The starting design was an 82-residue helical minibinder that laid its second helix across the strands of its target, the immunity protein Imm1 from Actinomycetes.

Target sequence: MAFTVMYHPDEAPAEVTTVAELDALLDRVTADAIEEDVPTYAEIVTADRQHILQIGLGQPDYSSLIYCDKPADILETSKGTVPMPDDSGFDYGGTWTDAPIDSAIPIPTARQAARTFLSSGGDRPTNLKWQKPEYGQPNQLAPNDLA

Starting binder sequence: MRTLYEDLLEIFRKYGSDVPRELRGAFQEVRILVFASGGEEELVIEALKKFIKKLPEFFEAILKKVSPEVRERLEKVREEVR

The predicted pose of the binder on its target:
């Protein structure tokens, strides 16, 4: 069954079925992110759309992952093992998105997790530790910029 | 005619940076679920219900900013959450 990879919601999703296809696609997304100087989240989705791995691509020294298992109501992030810059994050659908606190892992670790996610049919990768996502302190901007 | 899926993607693009930092985790979960739906209407509605439940104040602020047609589609789902 083909997995779907989404990194620009305005573009048609890419389909991949093999590790080689996944690696080639993630290499291309990474190269584009570096060229544009816009690190980018890609989202890898099982055919039944019940398991999702989000992978950060294009930062020079780290990646960050989110794993979602819809039936189990699980949403987790990578447990960090490398430093994170103060403004850590990735573009997601045209919006800069902070990575969770303490979630940065080595890029090769993240890429191996993506391969494992595909080859297992959507299981949570076991080559890293996982944690509940937390984000930075509330930003006390001008009142209610949402209004 | 736009779909609810396309409405939500546009909303995320236009207003996603306005999400308060403490709500970014919940917002990220909603975005992941919407994108993963692939536009399947039942899955989009399920994700939108989670949006309404987890970020109700942000959702209400968005209702004031969107077009009447988009607002009507969003409000129809909101009524189902009750």
């Amino acid at each position: 069954m083909a997995f779907t990879v989404m990194y620009h919601p305005d573009e048609a999703p890419a389909e991949v079925t093999t590790v080689a296809e996944l690696d080639a696609l993630l290499d291309r997304v990474t190269a584009d992110a570096i060229e544009e100087d816009v690190p980018t989240y890609a989202e890898i989705v099982t055919a039944d759309r019940q398991h999702i791995l989000q992978i950060g691509l294009g930062q020079p020294d780290y990646s960050s992952l989110i794993y979602c298992d819809k039936p189990a109501d699980i949403l987790e992030t990578s447990k960090g093992t490398v430093p994170m810059p103060d403004d850590s994050g990735f573009d997601y659908g045209g919006t800069w998105t902070d990575a969770p606190i303490d979630s940065a892992i080595p890029i090769p670790t993240a890429r191996q997790a993506a391969r494992t996610f595909l080859s297992s049919g959507g299981d949570r990768p076991t080559n890293l530790k996982w944690q509940k996502p937390e984000y930075g302190q509330p930003n006390q901007l001008a009142p209610n910029d949402l209004a | 005619m736009r779909t609810l899926y396309e409405d939500l993607l546009e909303i995320f693009r236009k207003y996603g940076s306005d999400v308060p930092r403490e709500l970014r985790g919940a917002f990220q979960e909603v975005r992941i679920l919407v994108f993963a739906s692939g536009g399947e209407e039942e899955l989009v509605i399920e994700a939108l219900k989670k949006f309404i439940k987890k970020l109700p104040e942000f959702f209400e602020a968005i209702l004031k900013k969107v077009s009447p047609e988009v607002r009507e589609r969003l409000e129809k789902v909101r009524e189902e959450v009750r």

On that helix, I32, F35 and A36 covered a largely hydrophobic patch formed by the target's P9, V45, I52, I66 and Y92, while Q28 hydrogen-bonded to target Q54. Salt bridges lay around this center, including those from helix 3 to target K70 and D73. All structures and binding outcomes described here were computed, and none was measured. Each trial edited the template, meaning the best design so far.

Trial 1, R31N+F35W+A36P, came out behind the starting design in the prediction. The tryptophan spread along target M6 to P9, but hydrogen bonds were lost from position 31 to target T97 and from Q28 to target Q54. Proline may also have strained helix 2, though the effects could not be separated.

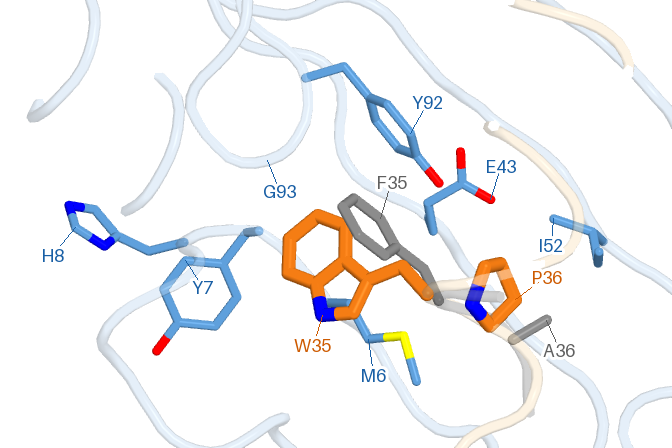
F35W and A36P near target M6, E43 and Y92, with old side chains gray, new ones orange and target residues blue. These views use one predicted model apiece and draw its polar contacts as dashes; only those that persist from model to model count as bonds in the text.

Trial 2, Q28I+E29K+F35L, fell far behind in the prediction. The binder could not be placed reliably, leaving no new contacts to inspect. One plausible cost was that isoleucine could not replace Q28's hydrogen bond to target Q54.

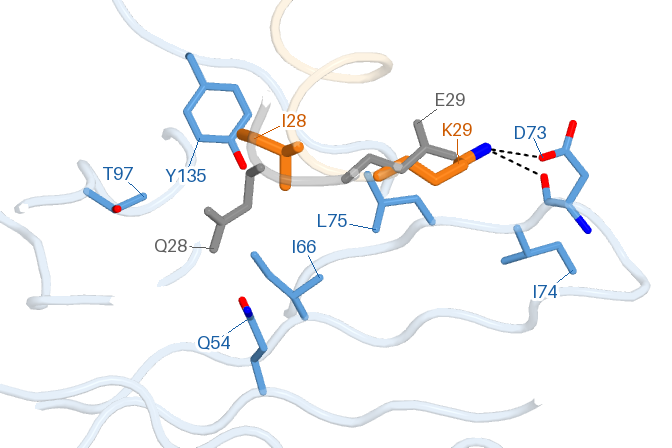
Q28I and E29K beside target Q54, I66, D73 and L75.

In trial 3, R13H+D18Y+F58L came out far behind, again without a dependable predicted pose. R13 in helix 1 had paired with target D10, whereas D18 and F58 had no steady target contact. Losing that bridge or disturbing the binder's own fold might have been responsible.

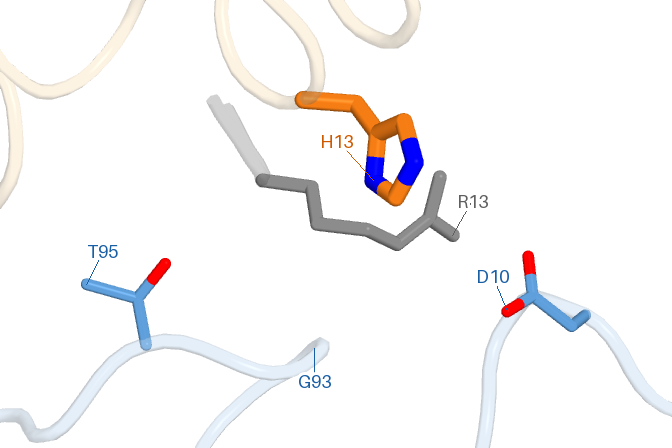
R13H laid onto the earlier design's pose, near target D10, G93 and T95.

Trial 4 made the single edit E29Q, which the prediction put far ahead. The glutamate in helix 2 had held its negative charge close to target D73. Glutamine kept the contact with target L75 and hydrogen-bonded to D73, apparently turning a repulsion into an attraction with little change in size. Binder K54 also gained a salt bridge to D73, and F35 reached target E43. This became the template.

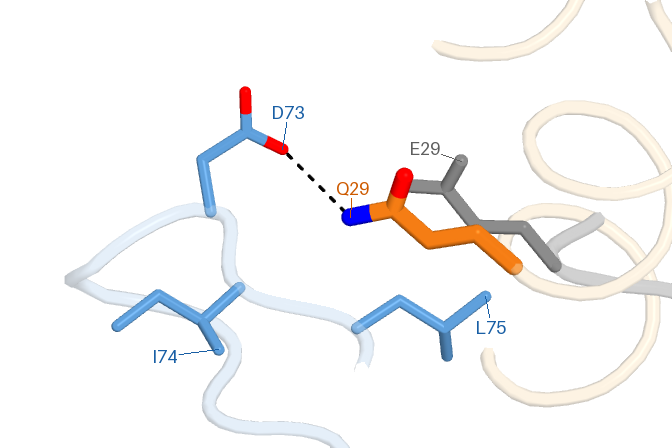
E29Q beside target D73, I74 and L75.

Trial 5, R21V, finished level with the template in the prediction. Early in helix 2, the arginine had rested against the target loop of Y135, G136 and Q137. Valine still met Y135 and Q137, suggesting that this loop needed neither length nor charge from its partner.

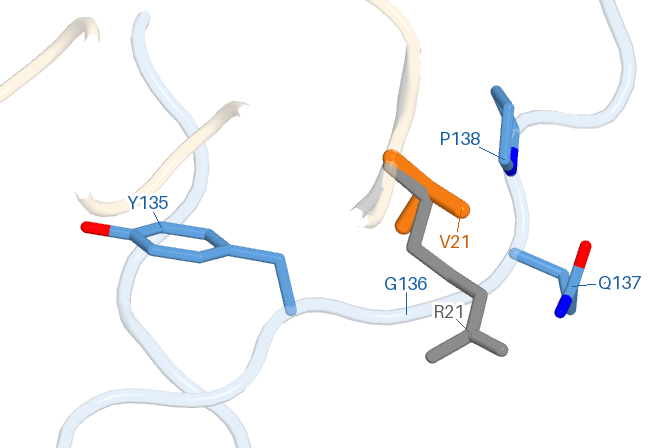
R21V beside the target loop from Y135 to P138.

With A36G, trial 6 dropped behind in the prediction. Glycine made backbone hydrogen bonds to target E43 and R49, but gave up alanine's contacts with target V45 and I52. The methyl group probably filled a small hydrophobic space, and glycine may also have loosened the helix.

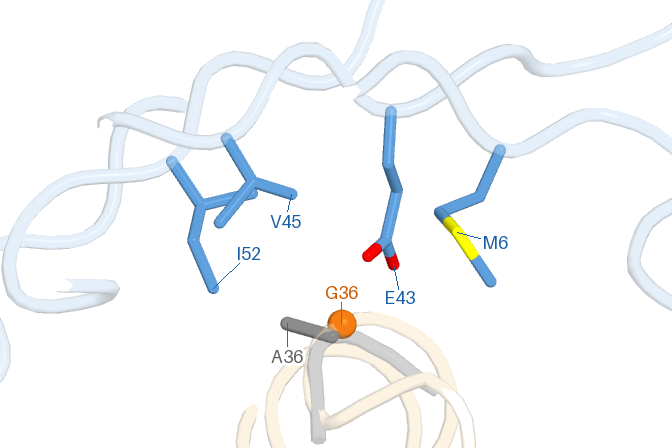
A36G among target M6, E43, V45 and I52.

Trial 7 combined L9A+Q28R+E46T and landed far behind in the prediction. The arginine hydrogen-bonded to target Y41, Q54 and Y135, but position 9 lost target P9 and position 46 lost its bridge to target K70. Binder I32 and F35 also shed contacts, so accommodating the long arginine may have disturbed the central packing.

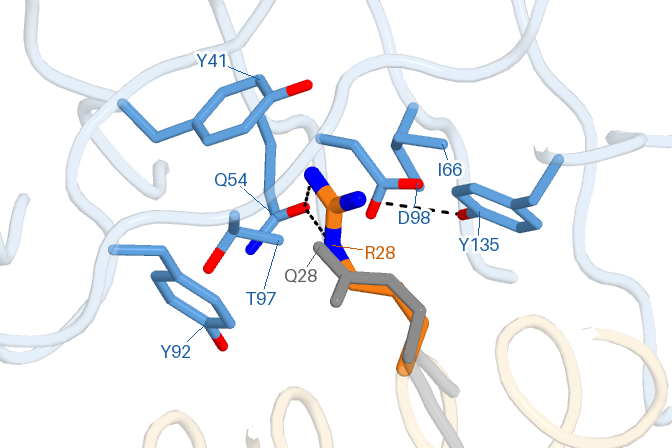
Q28R among target Y41, Q54, Y92 and Y135.

For trial 8, D18A+R21V+F35M, the prediction was essentially unchanged. D18 had only grazed the target's tail, and valine stayed against target Y135. Methionine retained just target Y92 from phenylalanine's broad footprint, and the contacts did not explain why that loss was tolerated.

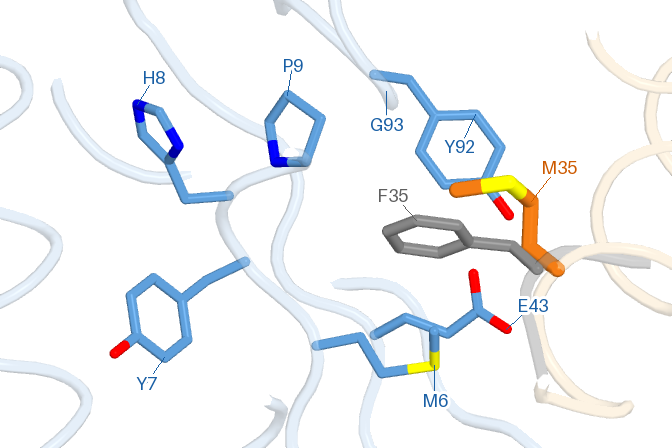
F35M near target M6, P9, E43 and Y92.

Trial 9, R21L, came out about even in the prediction. Leucine lay against target Y135 and G136 but missed Q137. Like valine, it seemed an adequate substitute for arginine at a permissive position, and the template stayed as it was.

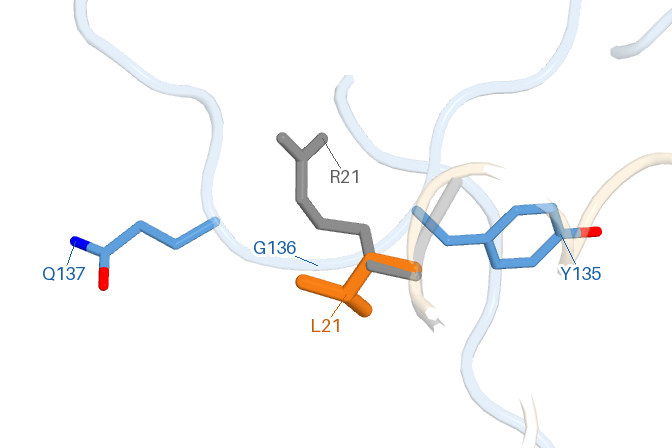
R21L beside target Y135, G136 and Q137.

In trial 10, R21V+R24K+G38Q moved ahead in the prediction. Lysine preserved position 24's salt bridge to target D98 and its contact with target Y135. In the loop after helix 2, where glycine had scarcely reached the target, glutamine hydrogen-bonded to target T4 and R49 and settled against M6 and P13. Those additions offered a plausible explanation, since R21V alone had been neutral, but G38Q was never separated from R24K. All three edits entered the template.

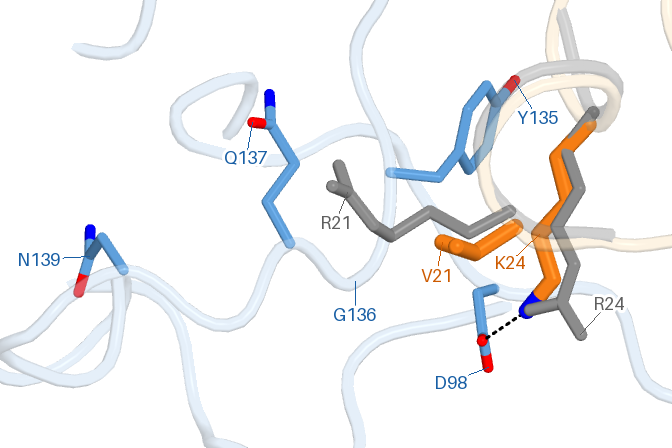
R21V and R24K near target D98, Y135, G136 and Q137.

The prediction placed trial 11, K24L+E40P+K50R, behind this template. Leucine kept target Y135 but could not pair with target D98, and proline removed a bridge from the binder's loop to target R49. Arginine at 50 maintained the pairing with target D73 and reached the backbone of target K70, so the lost charges seemed the likelier cost.

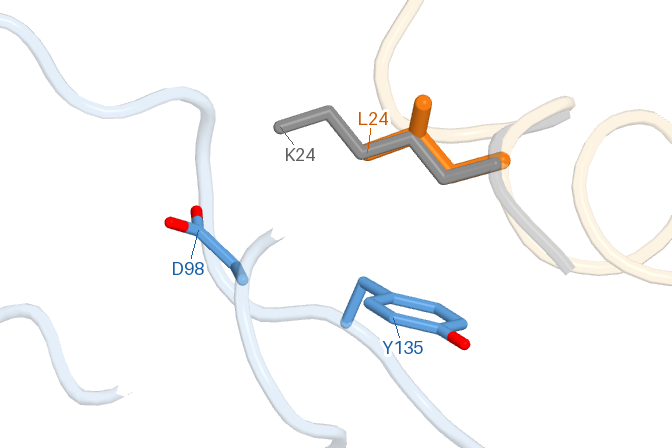
K24L beside target D98 and Y135.

Trial 12, F35M+Q38P+E40S, trailed in the prediction. Methionine again touched only target Y92, proline lost glutamine's hydrogen bond to target T4, and serine merely brushed target R49. Because F35M had been tolerated in another combination, the loop edits were the more natural suspects.

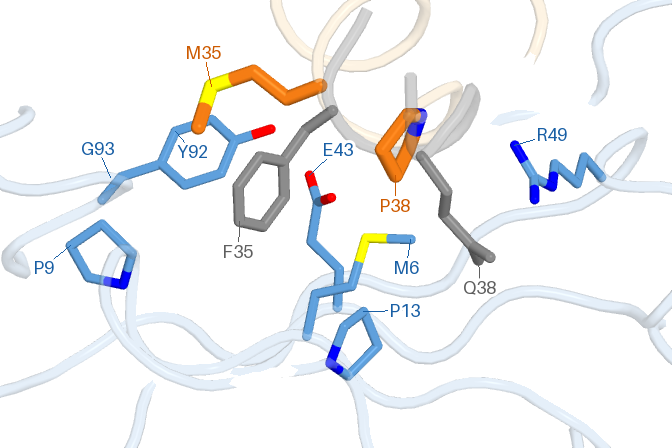
Q38P and F35M near target M6, P13, R49 and Y92.

Trial 13 introduced L33E+L43D+K65H and came out ahead in the prediction. In helix 3, L43 had simply leaned on target R49, whereas aspartate formed salt bridges with both R49 and K70, plausibly a better match for this basic patch. Binder E40 and E46 gave up their own bridges to those residues, and K50 gained a hydrogen bond to the K70 backbone. E33 lay against target C68 and K70, though near the like charge of D73, while H65 had no steady contact. No edit was isolated, and all three were carried forward.

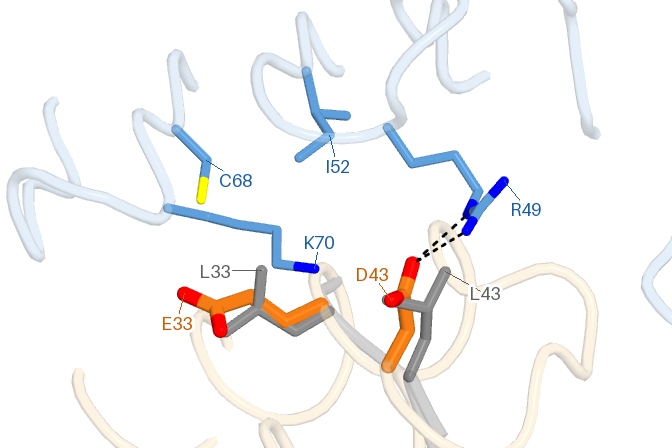
L33E and L43D among target R49, I52, C68 and K70.

Trial 14, R13Q, made no appreciable difference to the prediction and was not kept. By then the arginine only skimmed target T95, as did the glutamine, suggesting that this part of helix 1 contributed little.

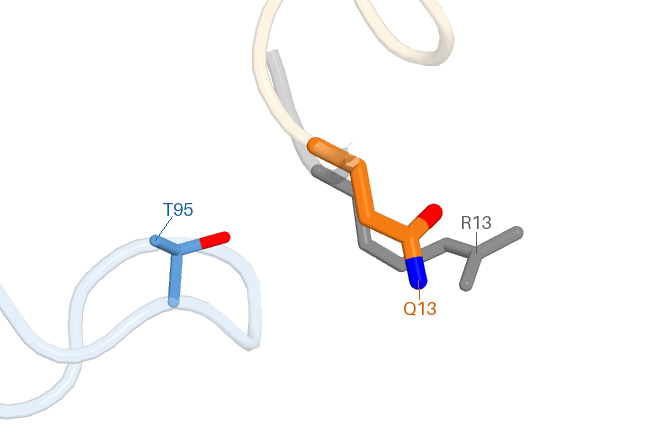
R13Q near target T95.

With K50Y, trial 15 fell behind in the prediction. The lysine in helix 3 had linked target D73 and the backbone of target K70, whereas tyrosine made only glancing contact with D73. Binder D43 also lost its bridge to K70, so the positive charge may have helped organize the surrounding network.

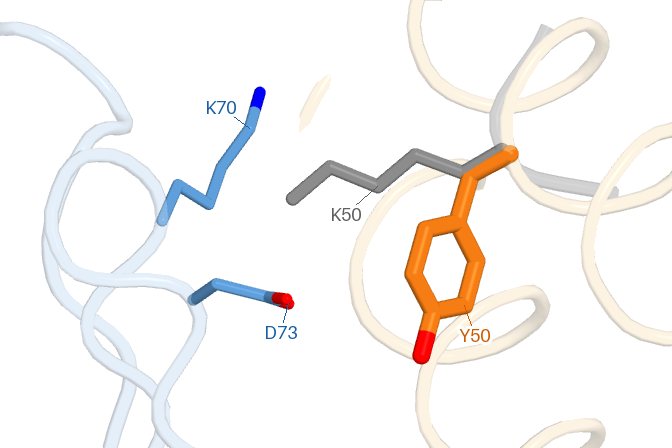
K50Y beside target K70 and D73.

Trial 16, L9I+K24G+Q28V, came out far behind in the prediction, with no trustworthy placement on the target. L9 had been marginal, but the other edits removed the side chains that paired with target D98 and Q54. Glycine and valine are also poorer helix formers and may have destabilized helix 2.

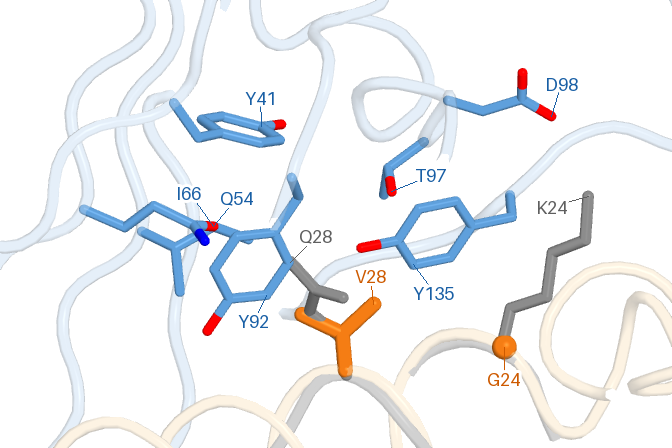
Q28V and K24G laid onto the earlier design's pose, near target Q54, Y92, D98 and Y135.

The best design was therefore that of trial 13, which carried R21V+R24K+E29Q+L33E+G38Q+L43D+K65H. It had a confidently modelled interface and stood far ahead of the start in the prediction.

Final binder sequence: MRTLYEDLLEIFRKYGSDVPVELKGAFQQVRIEVFASQGEEEDVIEALKKFIKKLPEFFEAILKHVSPEVRERLEKVREEVR

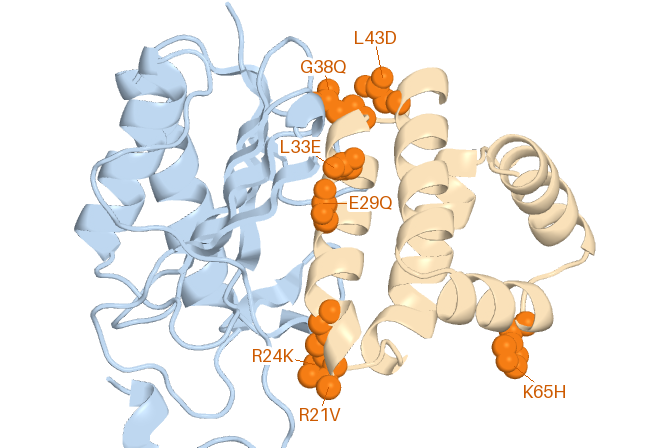
The whole final complex, with the target pale blue, the binder pale orange and side chains that differ from the start as orange spheres.

Overall, the predictions favored a helix with a hydrophobic center: I32 against target I52, I66 and Y92, a sizeable nonpolar residue at 35, and alanine at 36 against target V45 and I52. The clearest preference was for neutral glutamine over glutamate at 29, facing target D73. The favored designs also had positive side chains at 50 and 54 for D73 and at 24 for target D98. Evidence from combined edits supported glutamine at 28 for target Q54, glutamine at 38 for target T4 and R49, and aspartate at 43 between target R49 and K70. Binder position 21 was permissive, and 13 accepted glutamine. The predictions disfavored glycine at 36, tyrosine at 50, and every tested combination that replaced Q28, removed the charge at 24, or put proline in or just after helix 2.